# Shaping a minibinder against an SCP2 sterol-binding domain

The target, an SCP2 sterol-binding domain-containing protein from Actinomycetes: MAENISERLAELDFASVSPQEFAKIIKGLSTRELGEIARGELRTRVLAEVFGRMERQFRPEAAGSLAAVIRWKITGESDVVYETTVADGTCTVTEGRSEAEPRLTLTMGDADFLKLVSGNASPVTLFMLRKVKITGDVALAAGLTRYFDIPKA

The starting design, a 70-residue minibinder: SEEKELRRLIKELAKESKDEEYKEADEFLEAFFGYDSKGGGLRLSKEEKKLARRFMLRMVRRYLRKKRRQ

Structure prediction before any mutation:
């Protein structure tokens, strides 16, 4: 059978893929291919794993006294919301929209999000290209890579 | 330099304009450049500097067009 990228990724155990391997995979995908993996059950699995990794890649030593709820709205086949809550040197990720007022809301498409979290795009680049909508604390958004260990692809 | 002049103009527009987008742009550019100098933020690549310059140019040009139309 011809194995396209979405079929290969659907068979991957994402829990066993290192952040560096993930970054290389994303770097090797075209925008069209990124759109293909951002569909259906695969999209759900990829987003859940990526946000779960965000907790693990958090840098407590860089956070100081940061206290923020960051809302991530990922657009695409459907809009998916995740929230990262940073407080007391910890980062907790939850799916869905809470009643909390987020300090920062970031809205972007699947492909741009995957590039961002894999080190293949920066918040600066996405903002300057109008690929991310920022509501709230713009300075926090500009410095996001300060708080997370993003792999270098 | 052109980049320094553009940065200054954006700061002035953020003070003069009632449009929040200029204030947001000023805050983003200030946080961005300030983070770079402290070593805790983003170090600008050559390409990111080019994008920032083009972004600032678009903002200034948009303001001037709006002012002419009132």
């Amino acid at each position: 059978m011809a194995e396209n990228i979405s079929e290969r990724l659907a068979e991957l155990d994402f829990a066993s893929v290192s952040p560096q391997e993930f970054a290389k995979i994303i770097k090797g995908l075209s925008t069209r291919e990124l759109g293909e993996i951002a569909r259906g059950e695969l999209r759900t699995r990829v987003l859940a794993e990526v946000f779960g990794r965000m907790e693990r890649q958090f840098r407590p030593e860089a956070a100081g006294s940061l206290a923020a709820v960051i809302r991530w709205k990922i657009t695409g086949e459907s809009d998916v919301v995740y929230e990262t809550t940073v407080a007391d040197g910890t980062c907790t990720v939850t799916e869905g929209r809470s009643e909390a007022e987020p300090r920062l809301t970031l809205t972007m498409g699947d492909a741009d999000f995957l590039k961002l979290v894999s080190g293949n795009a920066s918040p600066v680049t996405l903002f300057m290209l109008r690929k991310v909508k920022i509501t709230g604390d713009v300075a926090l958004a500009a410095g996001l890579t300060r708080y997370f260990d993003i792999p270098k692809a | 330099s052109e980049e320094k002049e553009l940065r200054r103009l954006i700061k002035e527009l953020a003070k003069e304009s009632k449009d929040e987008e200029y204030k947001e742009a000023d805050e983003f550019l200030e946080a961005f450049f300030g983070y770079d100098s402290k070593g805790g933020g983003l170090r600008l690549s050559k390409e990111e500097k080019k994008l920032a310059r083009r972004f600032m140019l678009r903002m200034v040009r948009r303001y001037l067009r709006k002012k002419r139309r009132q």

The site lay near the target's C-terminus. It offered nonpolar side chains, including Val124, Phe127, Met128, Leu129, Ile134 and Val138, alongside positively charged Arg130 and Arg146. Throughout, residues numbered above 70 belong to the target, and the others to the binder. All structures and binding outcomes were computed, not measured.

## Helices 2 and 3 of the binder

The first design combined Glu24→Gln and Ala31→Ile in helix 2 with Phe55→Tyr in helix 3. The starting binder had no reliable placement on the target, so the old residues had no assignable contacts. Variant and start were predicted to bind about equally. The placement remained uncertain, and the start was retained.

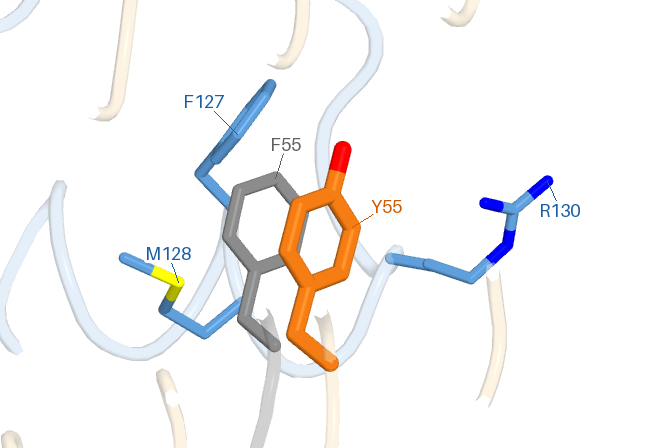
Phe55→Tyr with target Phe127, Met128 and Arg130, showing the old side chain in gray, the new in orange and target residues in blue. The close-ups each come from a single predicted structure, whose polar contacts are dashed; only those that persist from model to model count as bonds in the text.

Next came Glu24→Ile, Phe28→His and Tyr35→Phe, all in helix 2 of the start. After these changes, the binder showed a predicted loss in affinity. It still lacked a dependable pose, so contacts could not explain why.

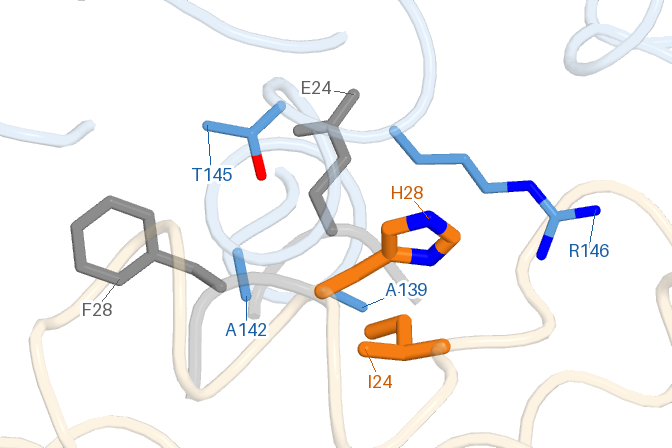
Phe28→His and Glu24→Ile, the old binder laid onto the new pose, with target Ala139, Ala142, Thr145 and Arg146.

Phe32→His made a helix 2 ring more polar, while Arg58→Glu reversed a charge in helix 3. For this pair, predicted binding was lower than for the start. Again, there was no trustworthy interface to interpret.

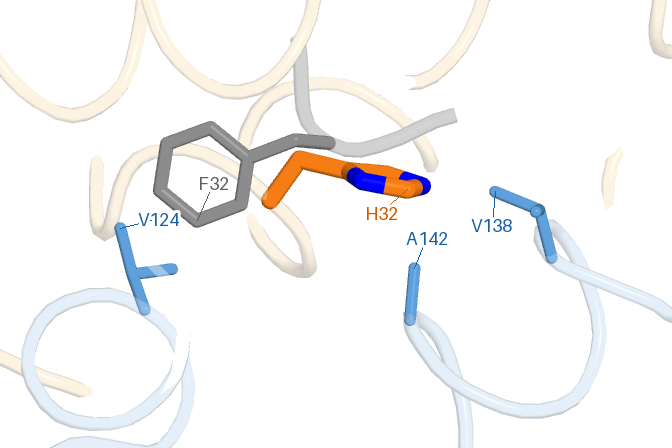
Phe32→His with target Val124, Val138 and Ala142.

Another design from the start joined Glu24→Gln to Ala52→Met and Lys66→Leu in helix 3. This mutant's computed binding was enhanced, making it the best design so far. A defined pose emerged: Gln24 lay against Phe127, Ile134 and Val138 and hydrogen-bonded to the Ile134 backbone, Met52 met target Met128, and Leu66 made no lasting contact. Gln24 had brought no gain in the first design, so its bond may have needed support, perhaps from methionine's longer nonpolar reach.

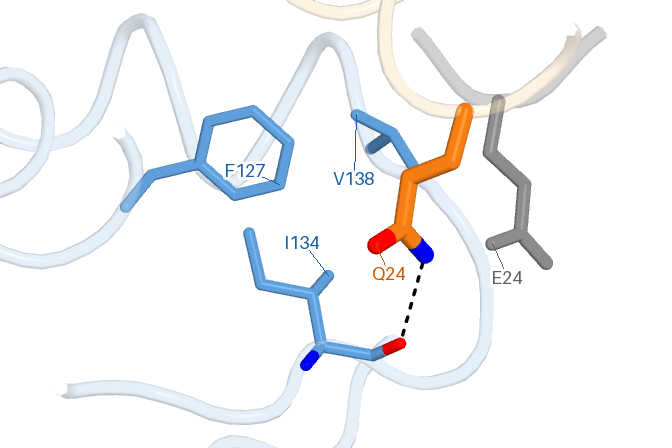
Glu24→Gln with target Phe127, Ile134 and Val138.

## Around target Val124 and Arg130

With those three changes carried forward, Asp26→Ser replaced a residue with no regular partner, and Phe32→His replaced a ring resting on Val124 and Ala142. Modelled binding was greatly improved, and both changes were kept.

Ser26 stayed out of contact, and His32 retained only Val124. Elsewhere in helix 2, Ala25 reached Phe127, Phe28 reached Pro123 and Ala31 reached Ala139, while Leu42, Leu44 and Phe55 left Arg146, Val124 and Phe127, respectively. Helix 2 probably seated more closely. His32 had also appeared in a lower-ranked design, so any benefit seemed to depend on context.

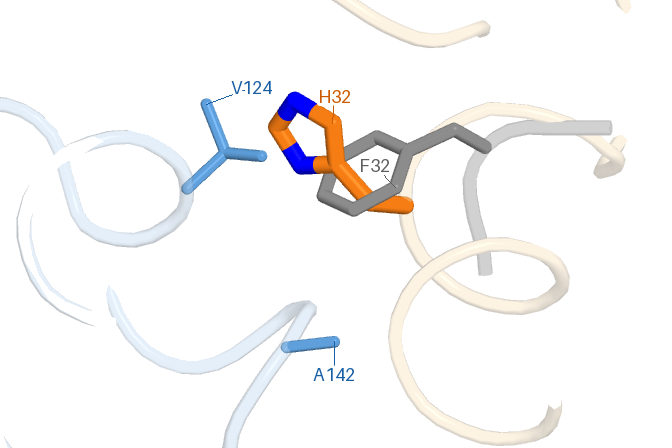
Phe32→His with target Val124 and Ala142.

Glu21→Asn changed the salt-bridge partner of Arg130, and Glu48→Arg reversed a charge that grazed Ser122 and Thr125. By the model's reckoning, this was a far weaker binder than the best design so far. Its pose became uncertain, possibly because a more positive binder suited this arginine-bearing site poorly.

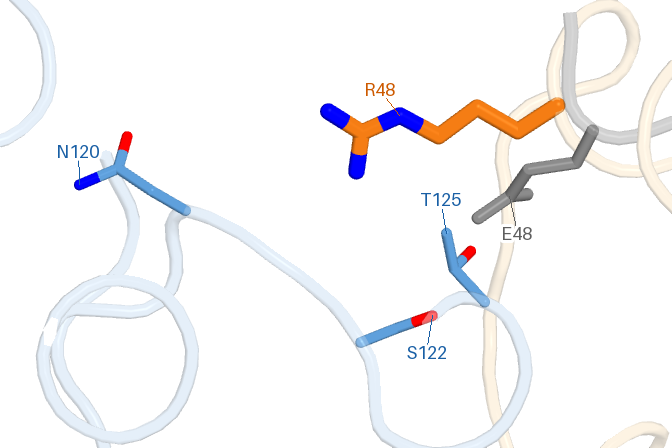
Glu48→Arg, the variant laid onto the earlier design's pose, with target Asn120, Ser122 and Thr125.

## The surface around target Phe127 and Met128

The next design carried Gln24→Val, Ala25→Met and Phe28→Val. Gln24 had bonded to Ile134, Ala25 had touched Phe127, and Phe28 had spanned Pro123, Val124, Phe127, Ile134, Val138 and Ala142. Against the best design so far, the variant was predicted to bind far more weakly. No reliable pose remained. Valine's side chain cannot form glutamine's hydrogen bond, and methionine may have crowded Phe127, but no change was tested alone.

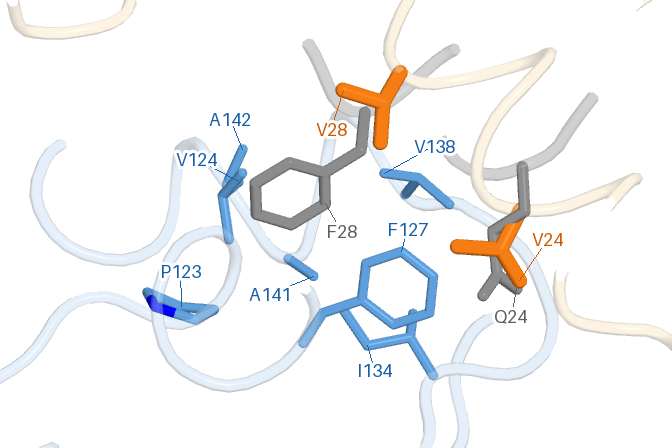
Phe28→Val and Gln24→Val with target Pro123, Val124, Phe127, Ile134 and Val138.

Glu27→Asp shortened a residue touching Val138 near Asp137, Phe55→Gln replaced a ring on Met128, and Arg58→Ala removed a side chain that lay along Arg130 and hydrogen-bonded to the Met128 backbone. A large loss in predicted affinity followed.

The pose shifted: Asp27 only brushed Val138, Gln55 kept Met128, and Ala58 lost contact. Leu29 reached Met128 and Tyr35 reached Gly143, but Leu51 left Thr125, Met128 and Leu129. Helix 3 had probably lost too much of its hold.

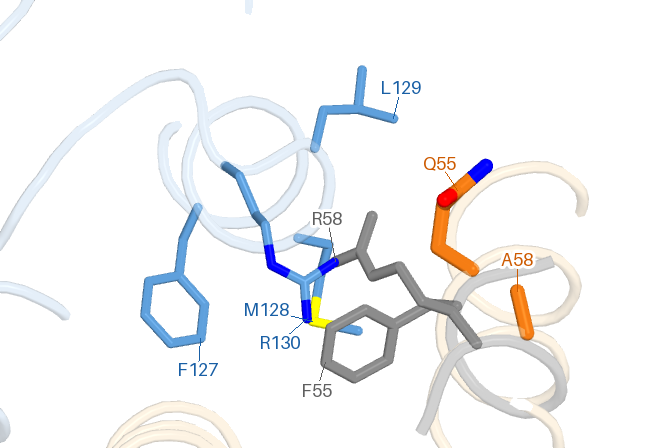
Phe55→Gln and Arg58→Ala with target Phe127, Met128, Leu129 and Arg130.

Phe28→Leu and Phe55→Leu exchanged the rings on the Phe127 patch and Met128 for branched side chains, while Arg62→Lys kept a positive charge near Arg130. For this combination, computed binding was much lower. The binder could not be placed with confidence. Shrinking both rings without a compensating contact may have cost too much nonpolar surface.

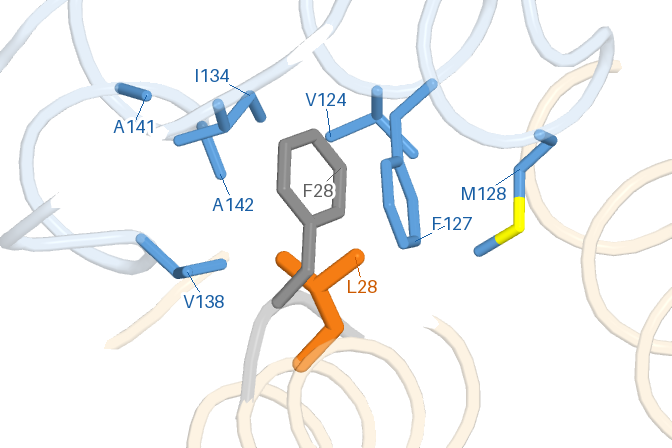
Phe28→Leu with target Val124, Phe127, Met128, Ile134 and Val138.

Phe28→Trp enlarged the ring on that patch, Phe33→Tyr added a hydroxyl to a residue touching Val124, and Leu51→Ile reshaped the contact with Thr125, Met128 and Leu129. The mutant's predicted binding was sharply diminished.

Trp28 added Met128 and Ala141 to its neighbours, Ile51 kept leucine's partners, and Phe55 gained Phe127. However, Tyr33 left Val124, Ala25 left Phe127, and Arg58 stopped leaning on Arg130. Tryptophan's bulk may have displaced its neighbours: wider contact at one position need not mean a better overall fit.

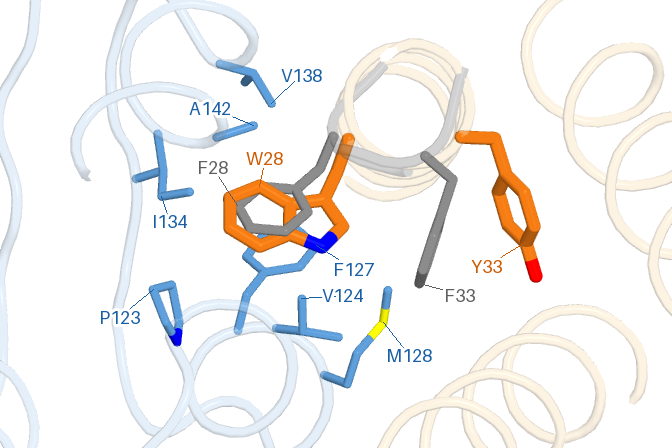
Phe28→Trp and Phe33→Tyr with target Val124, Phe127, Met128, Ile134 and Val138.

Gln24→Ile, Phe28→Arg and Phe33→Ile altered the residues meeting the Ile134 backbone, the Phe127 patch and Val124, respectively. Modelled binding was severely impaired, and no dependable pose survived. Likely costs were the lost hydrogen-bonding amide and a charge introduced against nonpolar surface.

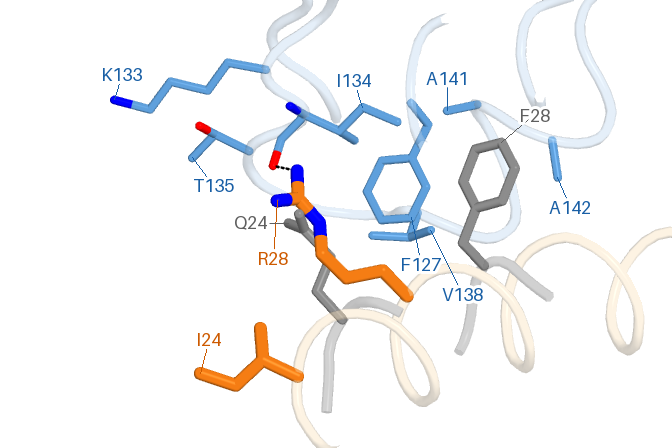
Phe28→Arg and Gln24→Ile with target Phe127, Lys133, Ile134 and Val138.

Leu6→Met changed a helix 1 residue that skimmed Met128, Phe55→Tyr changed the ring resting there, and Arg62→Tyr removed a positive charge near Arg130. The model rated this a far weaker binder than the best design so far, with an unsettled pose. Tyr55's hydroxyl may have suited its nonpolar surroundings poorly, though no contacts were available to confirm this.

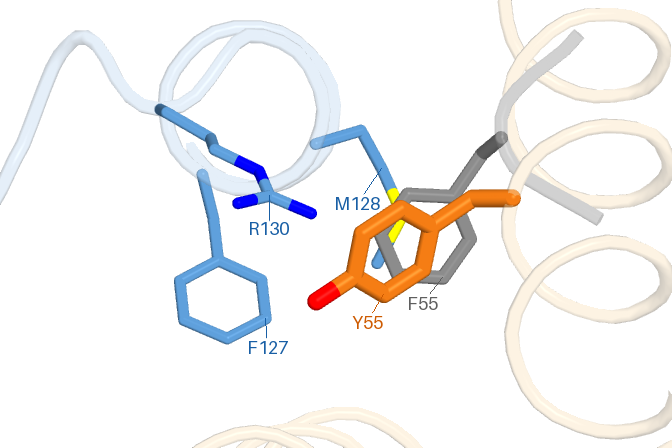
Phe55→Tyr with target Phe127, Met128 and Arg130.

## From target Val138 to Arg146

Glu27→Lys reversed the charge beside Asp137 and Val138, Phe28→Tyr added a hydroxyl over the Phe127 patch, and Met59→Asn replaced a glancing contact with Arg130. The variant was predicted to bind much more weakly than the best design so far. Its placement was unreliable. Any attraction to Asp137 was perhaps outweighed by the cost of burying a hydroxyl.

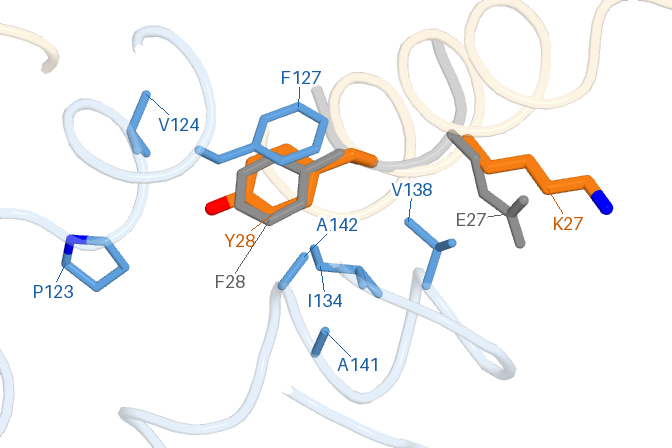
Phe28→Tyr and Glu27→Lys with target Val124, Phe127, Ile134 and Val138.

Ala31→Phe, Phe55→Trp and Met59→Tyr enlarged residues that sat on Ala139, sat on Met128 and grazed Arg130, respectively. After these changes, computed affinity fell steeply.

Phe31 reached Ala142, Gly143 and Arg146, Trp55 covered Phe127 and Met128, and Tyr59 still only grazed Arg130. Yet Gln24 and Ala25 lost Phe127, and Phe28 lost Pro123, suggesting that the added bulk levered part of helix 2 away.

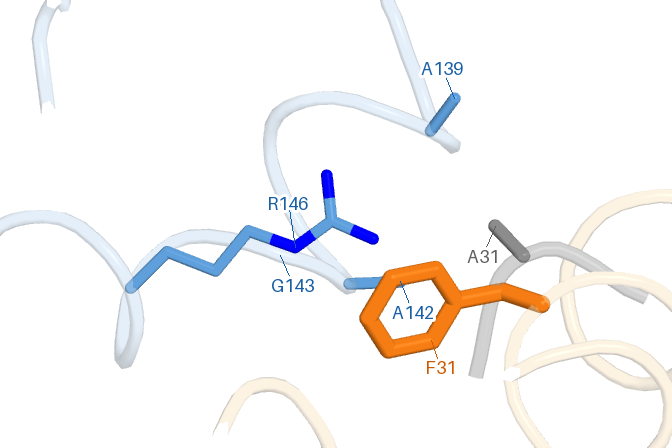
Ala31→Phe with target Ala139, Ala142, Gly143 and Arg146.

Glu21→Phe replaced the acid paired with Arg130, Phe28→Val trimmed the residue spanning the Phe127 patch, and Gly40→Asp put an acid at a loop position with no stable contact. For this design, predicted binding was far higher, and it became the best design so far.

In a shifted pose, Phe21 lay against Phe127 and Arg130, Val28 touched Val124, Phe127 and Val138, and Asp40 formed a salt bridge with Arg146. Tyr35 gained Gly143 and a hydrogen bond to the Ala139 backbone, while Arg58 lost its Met128 bond and Arg130 contact. Val28 had earlier accompanied a large predicted loss. Here it probably benefited from retaining Gln24 and Ala25 and from new anchors on either side.

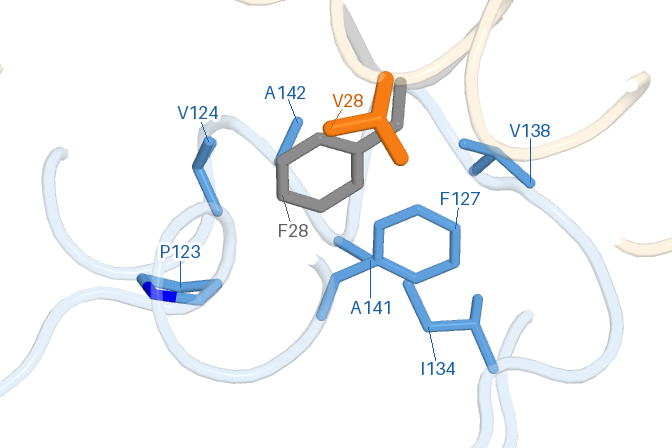
Phe28→Val with target Val124, Phe127, Ile134, Val138 and Ala142.

## Along target Phe127 to Arg130

On this new background, Lys15→Glu changed a residue without steady contact, Phe21→Glu removed the ring from Phe127 and Arg130, and Arg58→Glu altered a faint contact with Met128. The mutant's modelled binding was greatly diminished, and its pose became uncertain. Glu21 had been tolerated earlier, so the shifted arrangement may have relied on Phe21, although the two charge reversals could also have contributed.

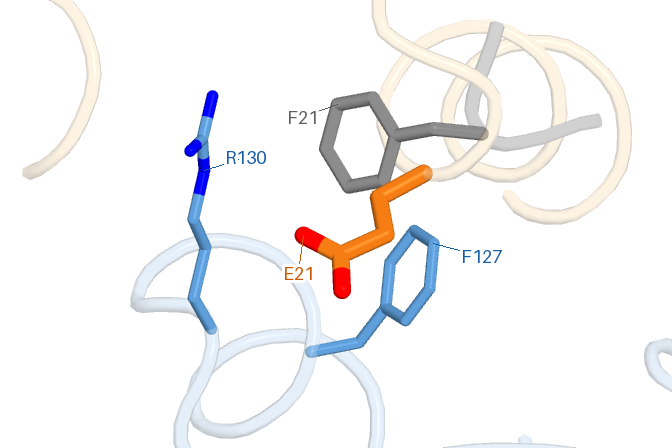
Phe21→Glu with target Phe127 and Arg130.

Glu27→Ser, Leu44→Met and Phe55→Leu replaced residues touching Val138, brushing Ser122 and resting on Met128, respectively. Predicted binding was roughly preserved, and the changes were not carried forward.

Ser27 only skimmed Val138, Met44 skimmed Ser122 and Thr125, and Leu55 contacted Met128 and Leu129. Phe21 and Leu29 gained Met128 as Leu51 lost it, and Glu48 bonded to the Ser122 backbone. Gains and losses apparently balanced, suggesting that position 55 did not require a ring here.

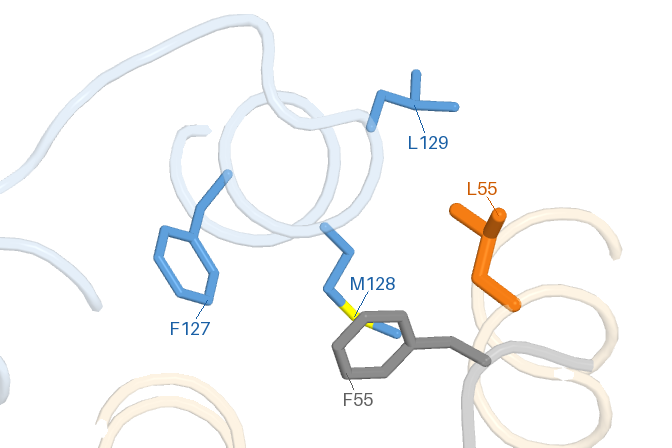
Phe55→Leu with target Phe127, Met128 and Leu129.

Gln24→Leu removed the amide bonded to Ile134, Arg43→Gln neutralised a loop residue grazing Lys152, and Leu51→Ser shortened a side chain on Met128 and Leu129. By the model's estimate, this binder was far weaker than the best design so far. It had no clear pose, plausibly because it gave up a hydrogen bond and a nonpolar contact together.

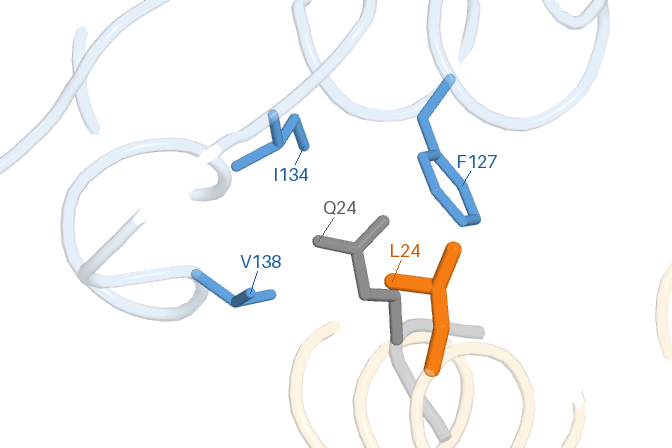
Gln24→Leu, the variant laid onto the earlier design's pose, with target Phe127, Ile134 and Val138.

Phe55→Tyr added a hydroxyl to the ring on Met128, and Arg62→Lys changed a residue by now out of steady contact. Versus the best design so far, predicted binding was much weaker. Tyr55 moved to Leu129, and Lys62 remained unengaged. The Tyr35–Ala139 and Glu48–Thr125 hydrogen bonds disappeared, as did the Asp40–Arg146 salt bridge. The hydroxyl was the likelier cause, since it lay at the interface, but it was not tested alone.

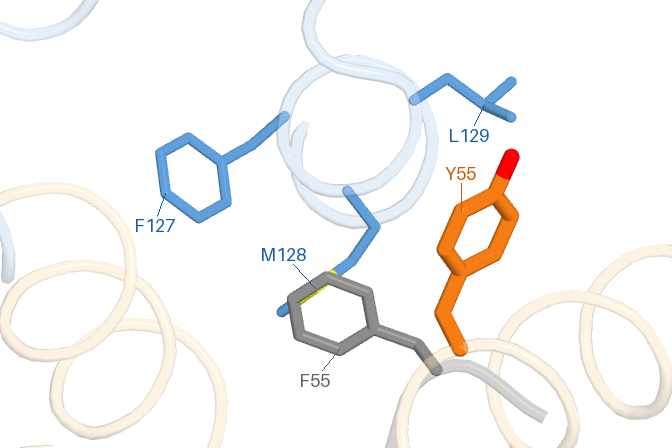
Phe55→Tyr with target Phe127, Met128 and Leu129.

## The whole interface

The best design overall: SEEKELRRLIKELAKESKDEFYKQASEVLEAHFGYDSKGDGLRLSKEEKKLMRRFMLRMVRRYLRLKRRQ

It carried Glu21→Phe, Glu24→Gln, Asp26→Ser, Phe28→Val, Phe32→His, Gly40→Asp, Ala52→Met and Lys66→Leu. It was predicted to bind far better than the start, through a confidently modelled interface.

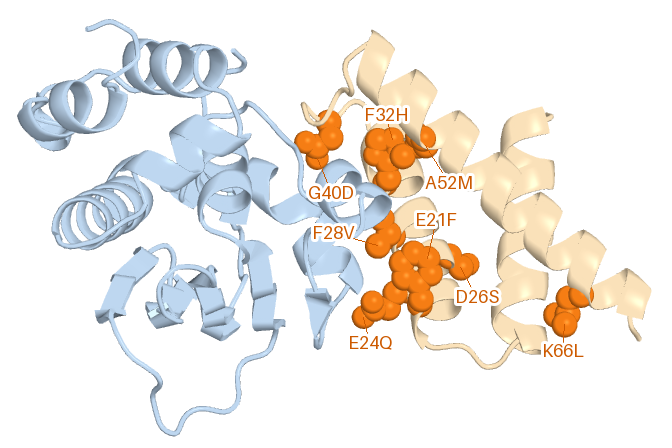
The final complex, with the target in pale blue, the binder in pale orange and side chains that differ from the start as orange spheres.

The predictions favored a closely fitted nonpolar core. On helix 2, that meant an aromatic residue at 21 against Phe127 and Arg130, small alanines at 25 and 31, and a compact valine at 28 among Val124, Phe127 and Val138. On helix 3, it meant hydrophobic residues at 51, 52 and 55 over Met128 and Leu129, with leucine a possible substitute at 55.

Around that core, they favored polar side chains with specific partners: Gln24 for the Ile134 backbone, Tyr35 for the Ala139 backbone, Asp40 for Arg146 and Glu48 for Thr125.

They disfavored designs with a nonpolar residue at 24, a polar, charged or oversized residue at 28, a large ring at 31, serine at 51, or tyrosine, glutamine or tryptophan at 55. Because changes always came in groups, these preferences applied to combinations, and the same side chain could fare very differently with different neighbours.